Student: The target is an Lrp/AsnC family transcriptional regulator: MAPFHPSGVPVKEENRQPAPPALDELDRKLIAALQKDGRKPFSALAEEFNVPASSVRYRVQRLEESGVLQIVGIANPLNIGFDRLALIGVRCEPGTGRAVCAALSEFPETSYVVLTTGSFDVMVEVVCKDVSHYAEFMFEHLQKVPGVASTETFFVLEAHKLAYGWGVGEAVPSATE

The starting minibinder is: SNLAKFREAAAEIAAQARERYPDAGPEEQERIIENAKLILLQYMLENDVSLEGFHMEFVKPPQ

Co-folded model of the target and the binder:
Amino acid sequence: MAPFHPSGVPVKEENRQPAPPALDELDRKLIAALQKDGRKPFSALAEEFNVPASSVRYRVQRLEESGVLQIVGIANPLNIGFDRLALIGVRCEPGTGRAVCAALSEFPETSYVVLTTGSFDVMVEVVCKDVSHYAEFMFEHLQKVPGVASTETFFVLEAHKLAYGWGVGEAVPSATE
Amino acid sequence: SNLAKFREAAAEIAAQARERYPDAGPEEQERIIENAKLILLQYMLENDVSLEGFHMEFVKPPQ
Repeated sequence: MAPFHPSGVPVKEENRQPAPPALDELDRKLIAALQKDGRKPFSALAEEFNVPASSVRYRVQRLEESGVLQIVGIANPLNIGFDRLALIGVRCEPGTGRAVCAALSEFPETSYVVLTTGSFDVMVEVVCKDVSHYAEFMFEHLQKVPGVASTETFFVLEAHKLAYGWGVGEAVPSATE
Repeated sequence: SNLAKFREAAAEIAAQARERYPDAGPEEQERIIENAKLILLQYMLENDVSLEGFHMEFVKPPQ
């Protein structure tokens, strides 16, 4: 991973780039509706919110391109042939947490990677076919990531509700406005 | 390597499980072996890949 920071070019005080647009009320309504039903047609959204369909399409596209909204089909990995799910707490060397997250996000085995507060610096969800696949991932990939100081692995015995980050049953409510 | 250590120990565990449960069906043997490999892997992860002091004995599983 390249350790890029925002550009170091000299800052002209008169260069007033506009702040990224904040989410307005229509954006928030669209997010809430699509969290409940990611397949809802833009024409239905336009009718529900009394706006042109082109406005809905433009806003949803912008929300997706900016990373605010992601619409995906989510399968439960235990239902499609992945028999082993693990949650891994990672403790990182000082100042390396973001680099560790970036490196871990590149592995196909990881389904959820976040920088956290608390006893761990990074929390990772890993999905593998079997125990031998886990062993290979842990010993040949995760433990060799620069900045990983220690790990604690929690193999899942039973999944009563999966917190896959995307959910298989319910969207996170957008009532934070 | 640590993966080589795991694979060697896992092969011994699989051989012991097959010897201990020769009449188990293929799916039951696979389940028994996979569970034993999981215990092995967890032990290695918790003990910095060391197998010193690691022991596993197969008993008849509950029916």

Where do they meet?

Tutor: Mainly along a target helix bearing V131, Y134, A135, M138 and F139, and at F155 on a strand. The binder's first helix contributes N2, L3 and F6, and its second the face from E34 to L45. All structures and effects here are computed, not measured. Each step is compared with the parent sequence, the best design so far.

Student: Would L38→A hurt how this binder sticks to the target?

Tutor: Yes, it's predicted to hurt. In the second helix, L38 rests against the target's V131 and F155. With alanine no reliable pose emerges, perhaps because hydrophobic contact is lost. The parent stays.

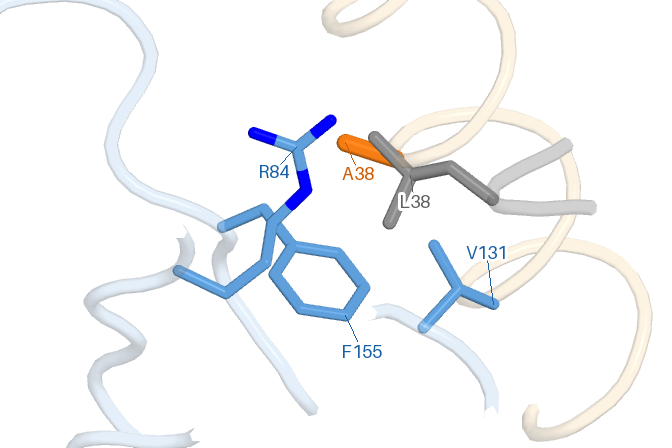
L38→A near target R84, V131 and F155, with the old side chain gray, the new one orange and target residues blue. These views use one predicted model apiece and draw its polar contacts as dashes; the discussion ignores those that don't recur across predictions.

Student: How would E34→D change the interaction?

Tutor: It should strengthen it. Both acids hydrogen-bond to the backbone of target V131, despite the like charge of D130 nearby. The shorter aspartate also nestles against those residues and forms a salt bridge with target R84. Binder N35 and K37 gain hydrogen bonds to R84 and S132, though F6 leaves F139. This becomes the parent.

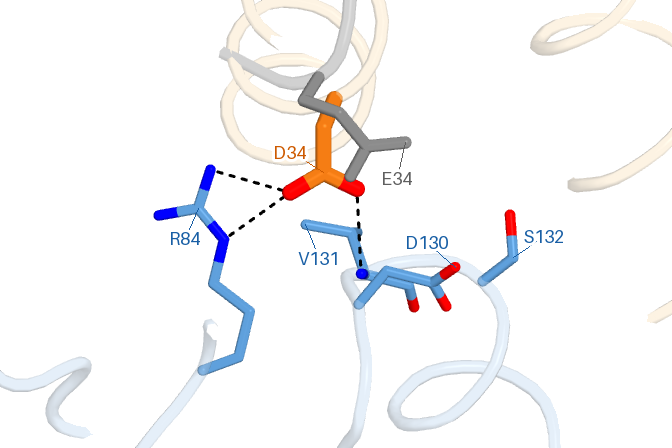
E34→D with target R84, D130, V131 and S132.

Student: Before I order L41→W, does it hurt binding?

Tutor: Yes, predicted binding suffers badly. L41, midway along the second helix, sits among the target's V131, Y134, A135 and F139. Tryptophan leaves no dependable pose, probably because it is too bulky for that space.

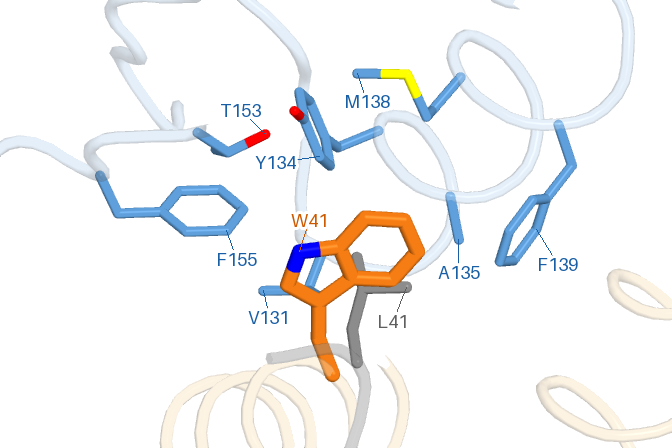
L41→W amid target V131, Y134, A135, F139 and their neighbors.

Student: Should L38→A/E46→Q/V59→E be avoided?

Tutor: No, it boosts predicted binding and becomes the parent. A38 touches target F155 but no longer V131. Binder Q42 gains a hydrogen bond to the backbone of T153, while M44 loses F139. Positions 46, in the second helix, and 59, in a loop, make no lasting contact before or after. No single edit earns the credit, but since L38→A alone fared worse with E34 present, context seems to matter.

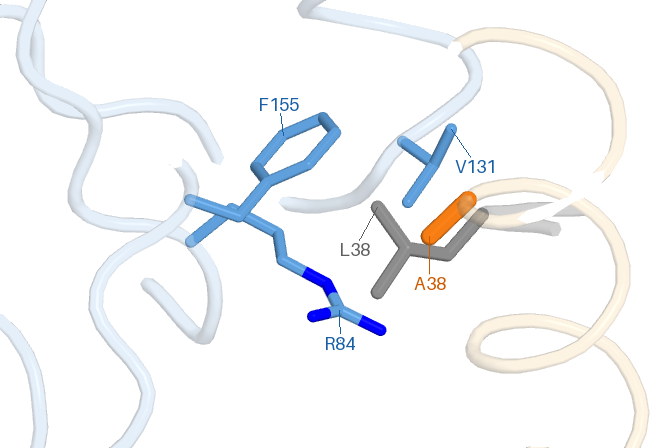
L38→A with target R84, V131 and F155.

Student: Would N2→I/N35→Q/A38→D hurt?

Tutor: Yes, severely: no convincing complex is predicted. In the parent, N2 touches target F139, N35 hydrogen-bonds to R84, and A38 meets F155. A charge against that aromatic ring could be costly, but any of these edits might be responsible.

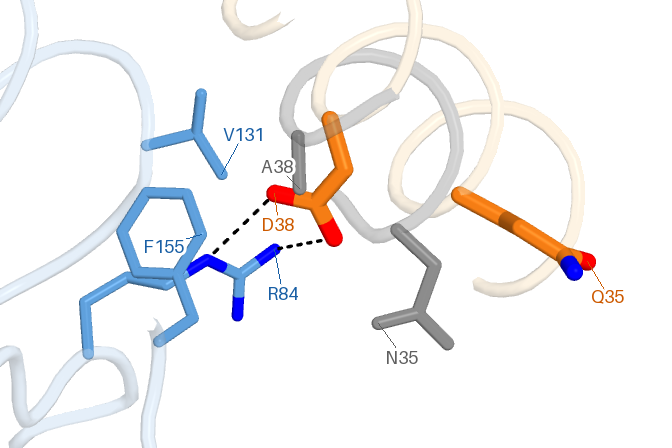
A38→D and N35→Q near target R84, V131 and F155.

Student: How would L41→I change things?

Tutor: Predicted binding hardly changes. Isoleucine keeps the target's Y134, A135 and F139 and trades V131 for F155. Binder M44 and L45 pick up F139 and M138, while R7 loses a salt bridge with target E136. A hydrophobic side chain of the same size seems acceptable, but the parent keeps leucine.

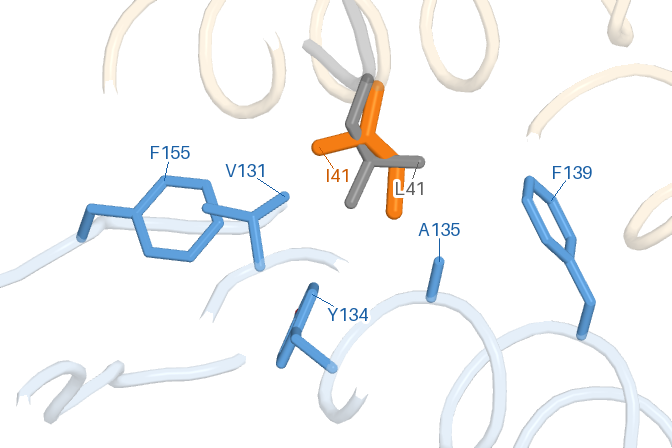
L41→I with target V131, Y134, A135, F139 and F155.

Student: Before E19→R goes on the order sheet, does it hurt?

Tutor: No, it's predicted to be essentially neutral. Neither residue at this first-helix position holds a contact with the target, which probably explains why reversing the charge matters little. We keep E19.

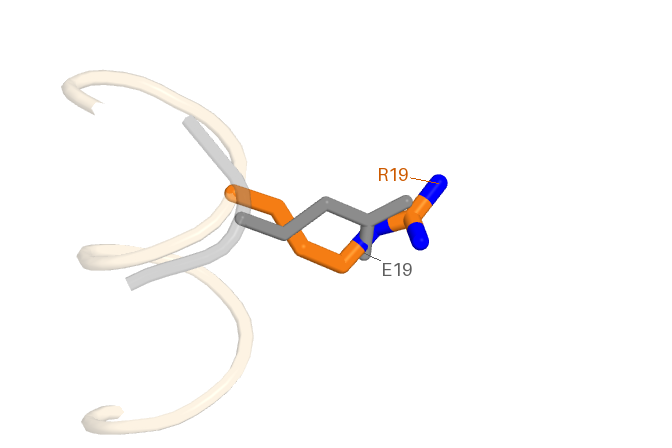
E19→R, with no target residue close enough to draw.

Student: Should D34→Y/Q42→M/V49→W be avoided?

Tutor: Yes, predicted binding drops sharply, with no settled pose. Tyrosine cannot reproduce D34's salt bridge to target R84, and methionine lacks the amide suited to Q42's bond with T153. Tryptophan adds bulk in a loop where valine only grazes F139. Their effects can't be separated.

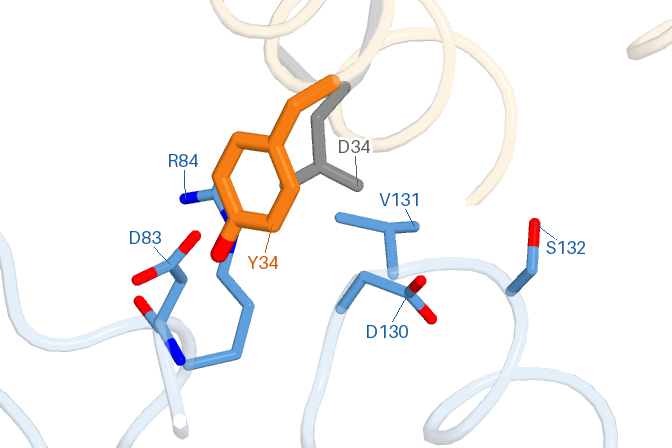
D34→Y laid onto the earlier design's pose, near target R84, D130, V131 and S132.

Student: Would L3→W/D34→Y/K37→H hurt?

Tutor: Yes, it's predicted to hurt greatly, and no trustworthy pose remains. In the parent, L3 lies across the target's A135, E136, F139 and E140, while K37 touches V131 and hydrogen-bonds to S132. Larger or more rigid side chains might not fit there. Tyrosine at 34 is again suspect, but not isolated.

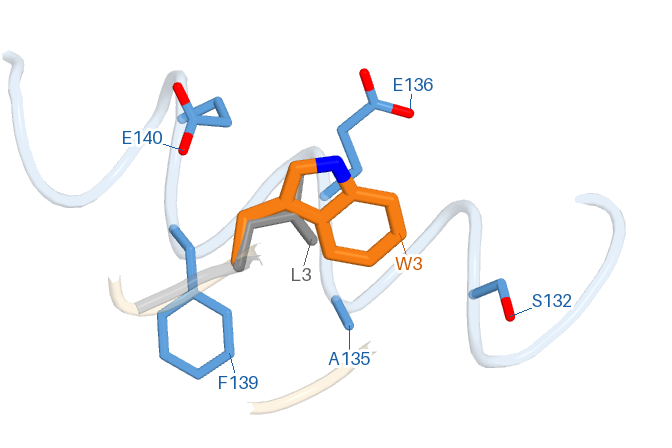
L3→W near target A135, E136, F139 and E140.

Student: How would V49→G change the interaction?

Tutor: It should strengthen it, and it becomes the parent. Valine only brushes target F139, and glycine makes no lasting contact. Binder M44 regains F139, while Q42 loses its packing against T153 but keeps the hydrogen bond. A more flexible loop may let the second helix settle, though the contacts don't establish that.

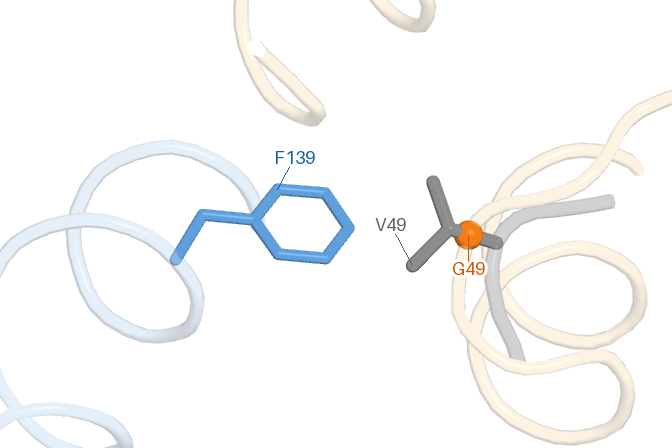
V49→G near target F139.

Student: Before I order F6→L/D34→Q/A38→M, does it hurt?

Tutor: Yes, predicted binding suffers heavily. F6 covers the target's V131, S132 and A135, whereas leucine scarcely reaches A135. Uncharged Q34 loses the R84 salt bridge and the V131 backbone bond, although M38 still meets F155. Binder R7, N35 and K37 lose their polar links too. The damage is spread too widely to blame one edit.

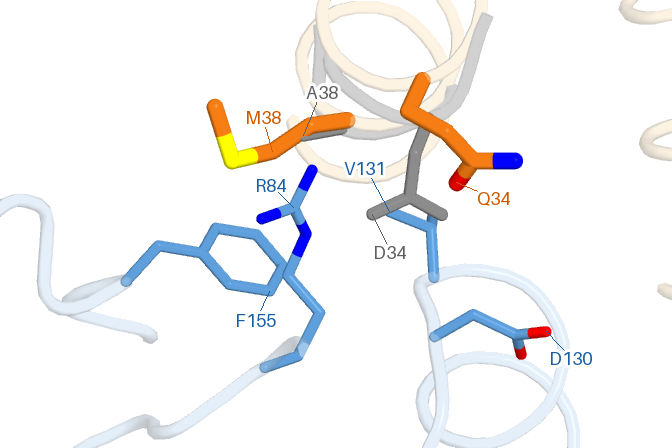
D34→Q and A38→M with target R84, D130, V131 and F155.

Student: Should L3→M/A38→G/M44→W be avoided?

Tutor: Yes, predicted binding falls steeply. M3 keeps leucine's contacts except target E140, G38 only skims V131 and F155, and W44 meets F139 as methionine did. Binder F6 slips from V131 and S132 toward F139, and R7's salt bridge goes. Glycine might also loosen the second helix, but the cause is unresolved.

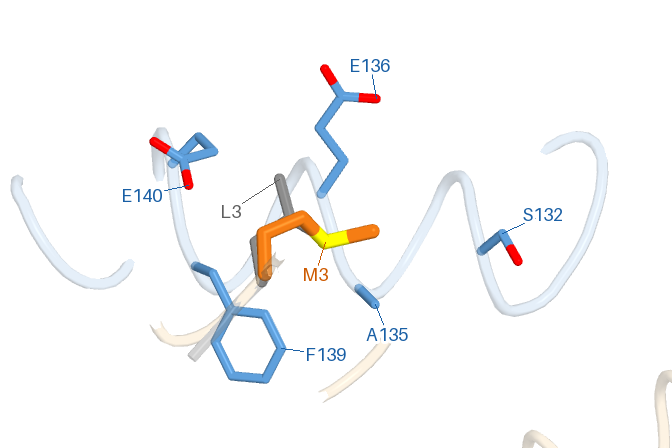
L3→M near target A135, E136, F139 and E140.

Student: Would N2→W/D34→L/L41→W hurt?

Tutor: Yes, badly: no credible pose is predicted. This enlarges N2 beside target F139, removes the acid facing R84, and probably crowds the hydrophobic space around L41. L41→W was very damaging alone in an earlier parent, so it may suffice here.

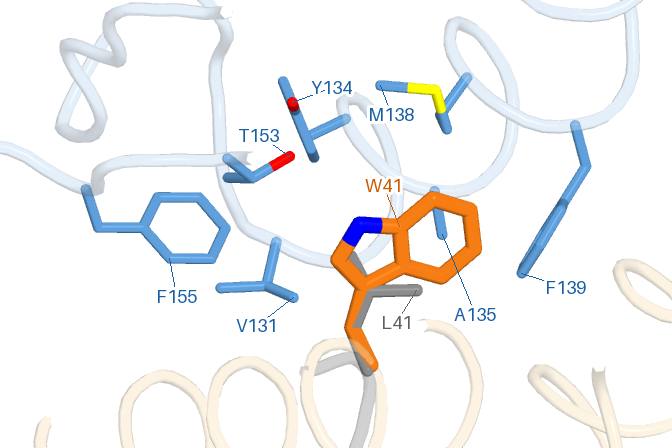
L41→W laid onto the earlier design's pose, amid target V131, Y134, A135 and F139.

Student: How would L3→F change the interaction?

Tutor: It likely wouldn't, by the predictions. Like leucine, phenylalanine lies across the target's A135, E136, F139 and E140, suggesting room for a ring at this end of the first helix. Binder L41 gains F155, while R7 loses its salt bridge. The parent is unchanged.

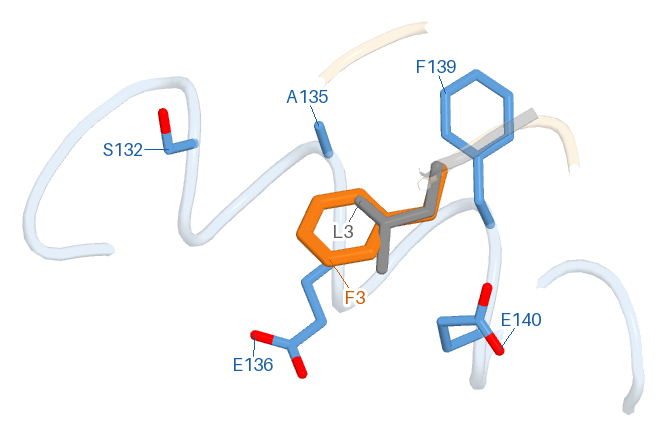
L3→F with target A135, E136, F139 and E140.

Student: Before L41→Q goes on the order sheet, does it hurt?

Tutor: Yes, predicted binding suffers greatly. Glutamine keeps the target's V131 and Y134 and reaches F155, but gives up A135 and F139, as does binder L3. A polar amide probably suits this greasy patch poorly. Together with the isoleucine and tryptophan results, this suggests both size and hydrophobicity matter.

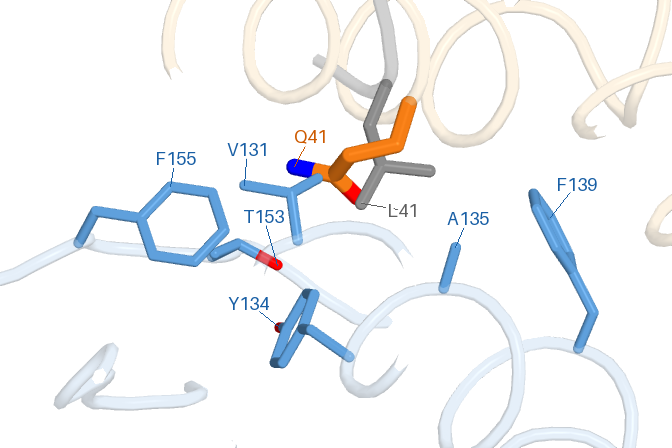
L41→Q with target V131, Y134, A135, F139 and F155.

Student: Should E28→Q be avoided?

Tutor: Not necessarily; it's predicted to be neutral. Neither side chain, early in the second helix, keeps in touch with the target. Binder Q42 regains packing against T153 without clear benefit, so E28 stays.

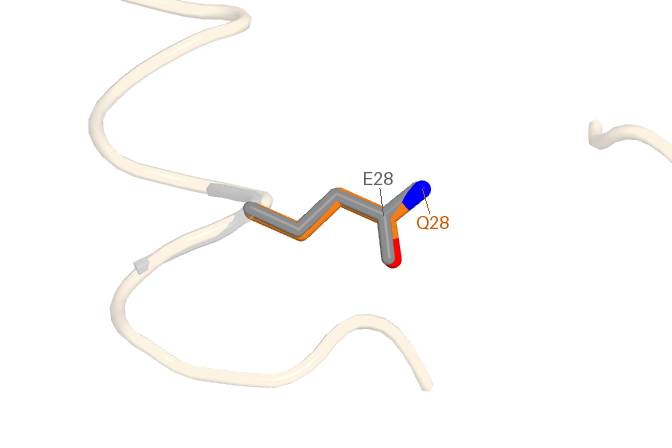
E28→Q, with no target residue close enough to draw.

Student: Would D34→L hurt?

Tutor: Yes, it's predicted to hurt a great deal. Leucine leans on target R84 and F155, losing the salt bridge and the V131 backbone bond. The binder appears to shift: L3 leaves F139 and E140, and Q42 bonds to the backbone of T151. Aspartate's polar bonds seem to anchor the pose in a way leucine's packing cannot.

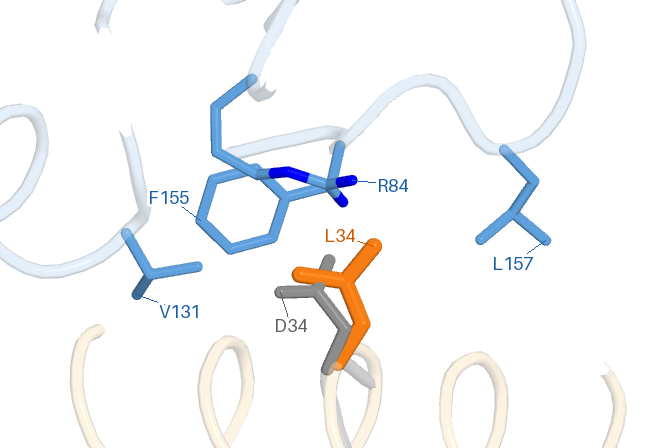
D34→L with the old binder laid onto the new pose, near target R84, V131, F155 and L157.

Student: Which design comes out best?

Tutor: The one carrying E34→D/L38→A/E46→Q/V49→G/V59→E, with a confidently modelled interface and far better predicted binding than the start: SNLAKFREAAAEIAAQARERYPDAGPEEQERIIDNAKAILLQYMLQNDGSLEGFHMEFEKPPQ

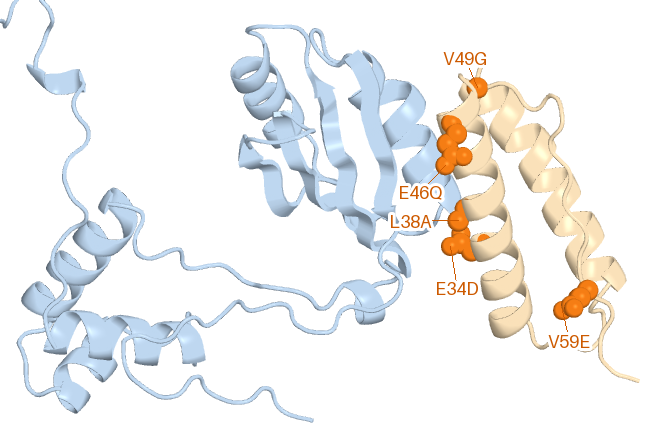
The final complex, with the target pale blue, the binder pale orange and side chains that differ from the start as orange spheres.

Student: So what does this target want?

Tutor: The predictions favor a hydrophobic core with a short acid at its edge. Binder position 41 wants leucine or isoleucine against the target's Y134, A135 and F139. Position 34 wants aspartate, pairing with R84 and bonding to V131's backbone; glutamate does less well. Position 3 accepts leucine or phenylalanine, and glycine beats valine at loop position 49.

The best model also has binder F6, M44 and L45 on the hydrophobic patch, with R7, N35, K37 and Q42 supplying polar links, though none is tested alone. Alanine at 38 is favored only alongside other edits, and the edits at 19 and 28 matter little. Above all, the predictions argue against a bulky or polar residue at 41, and against giving up the aspartate at 34.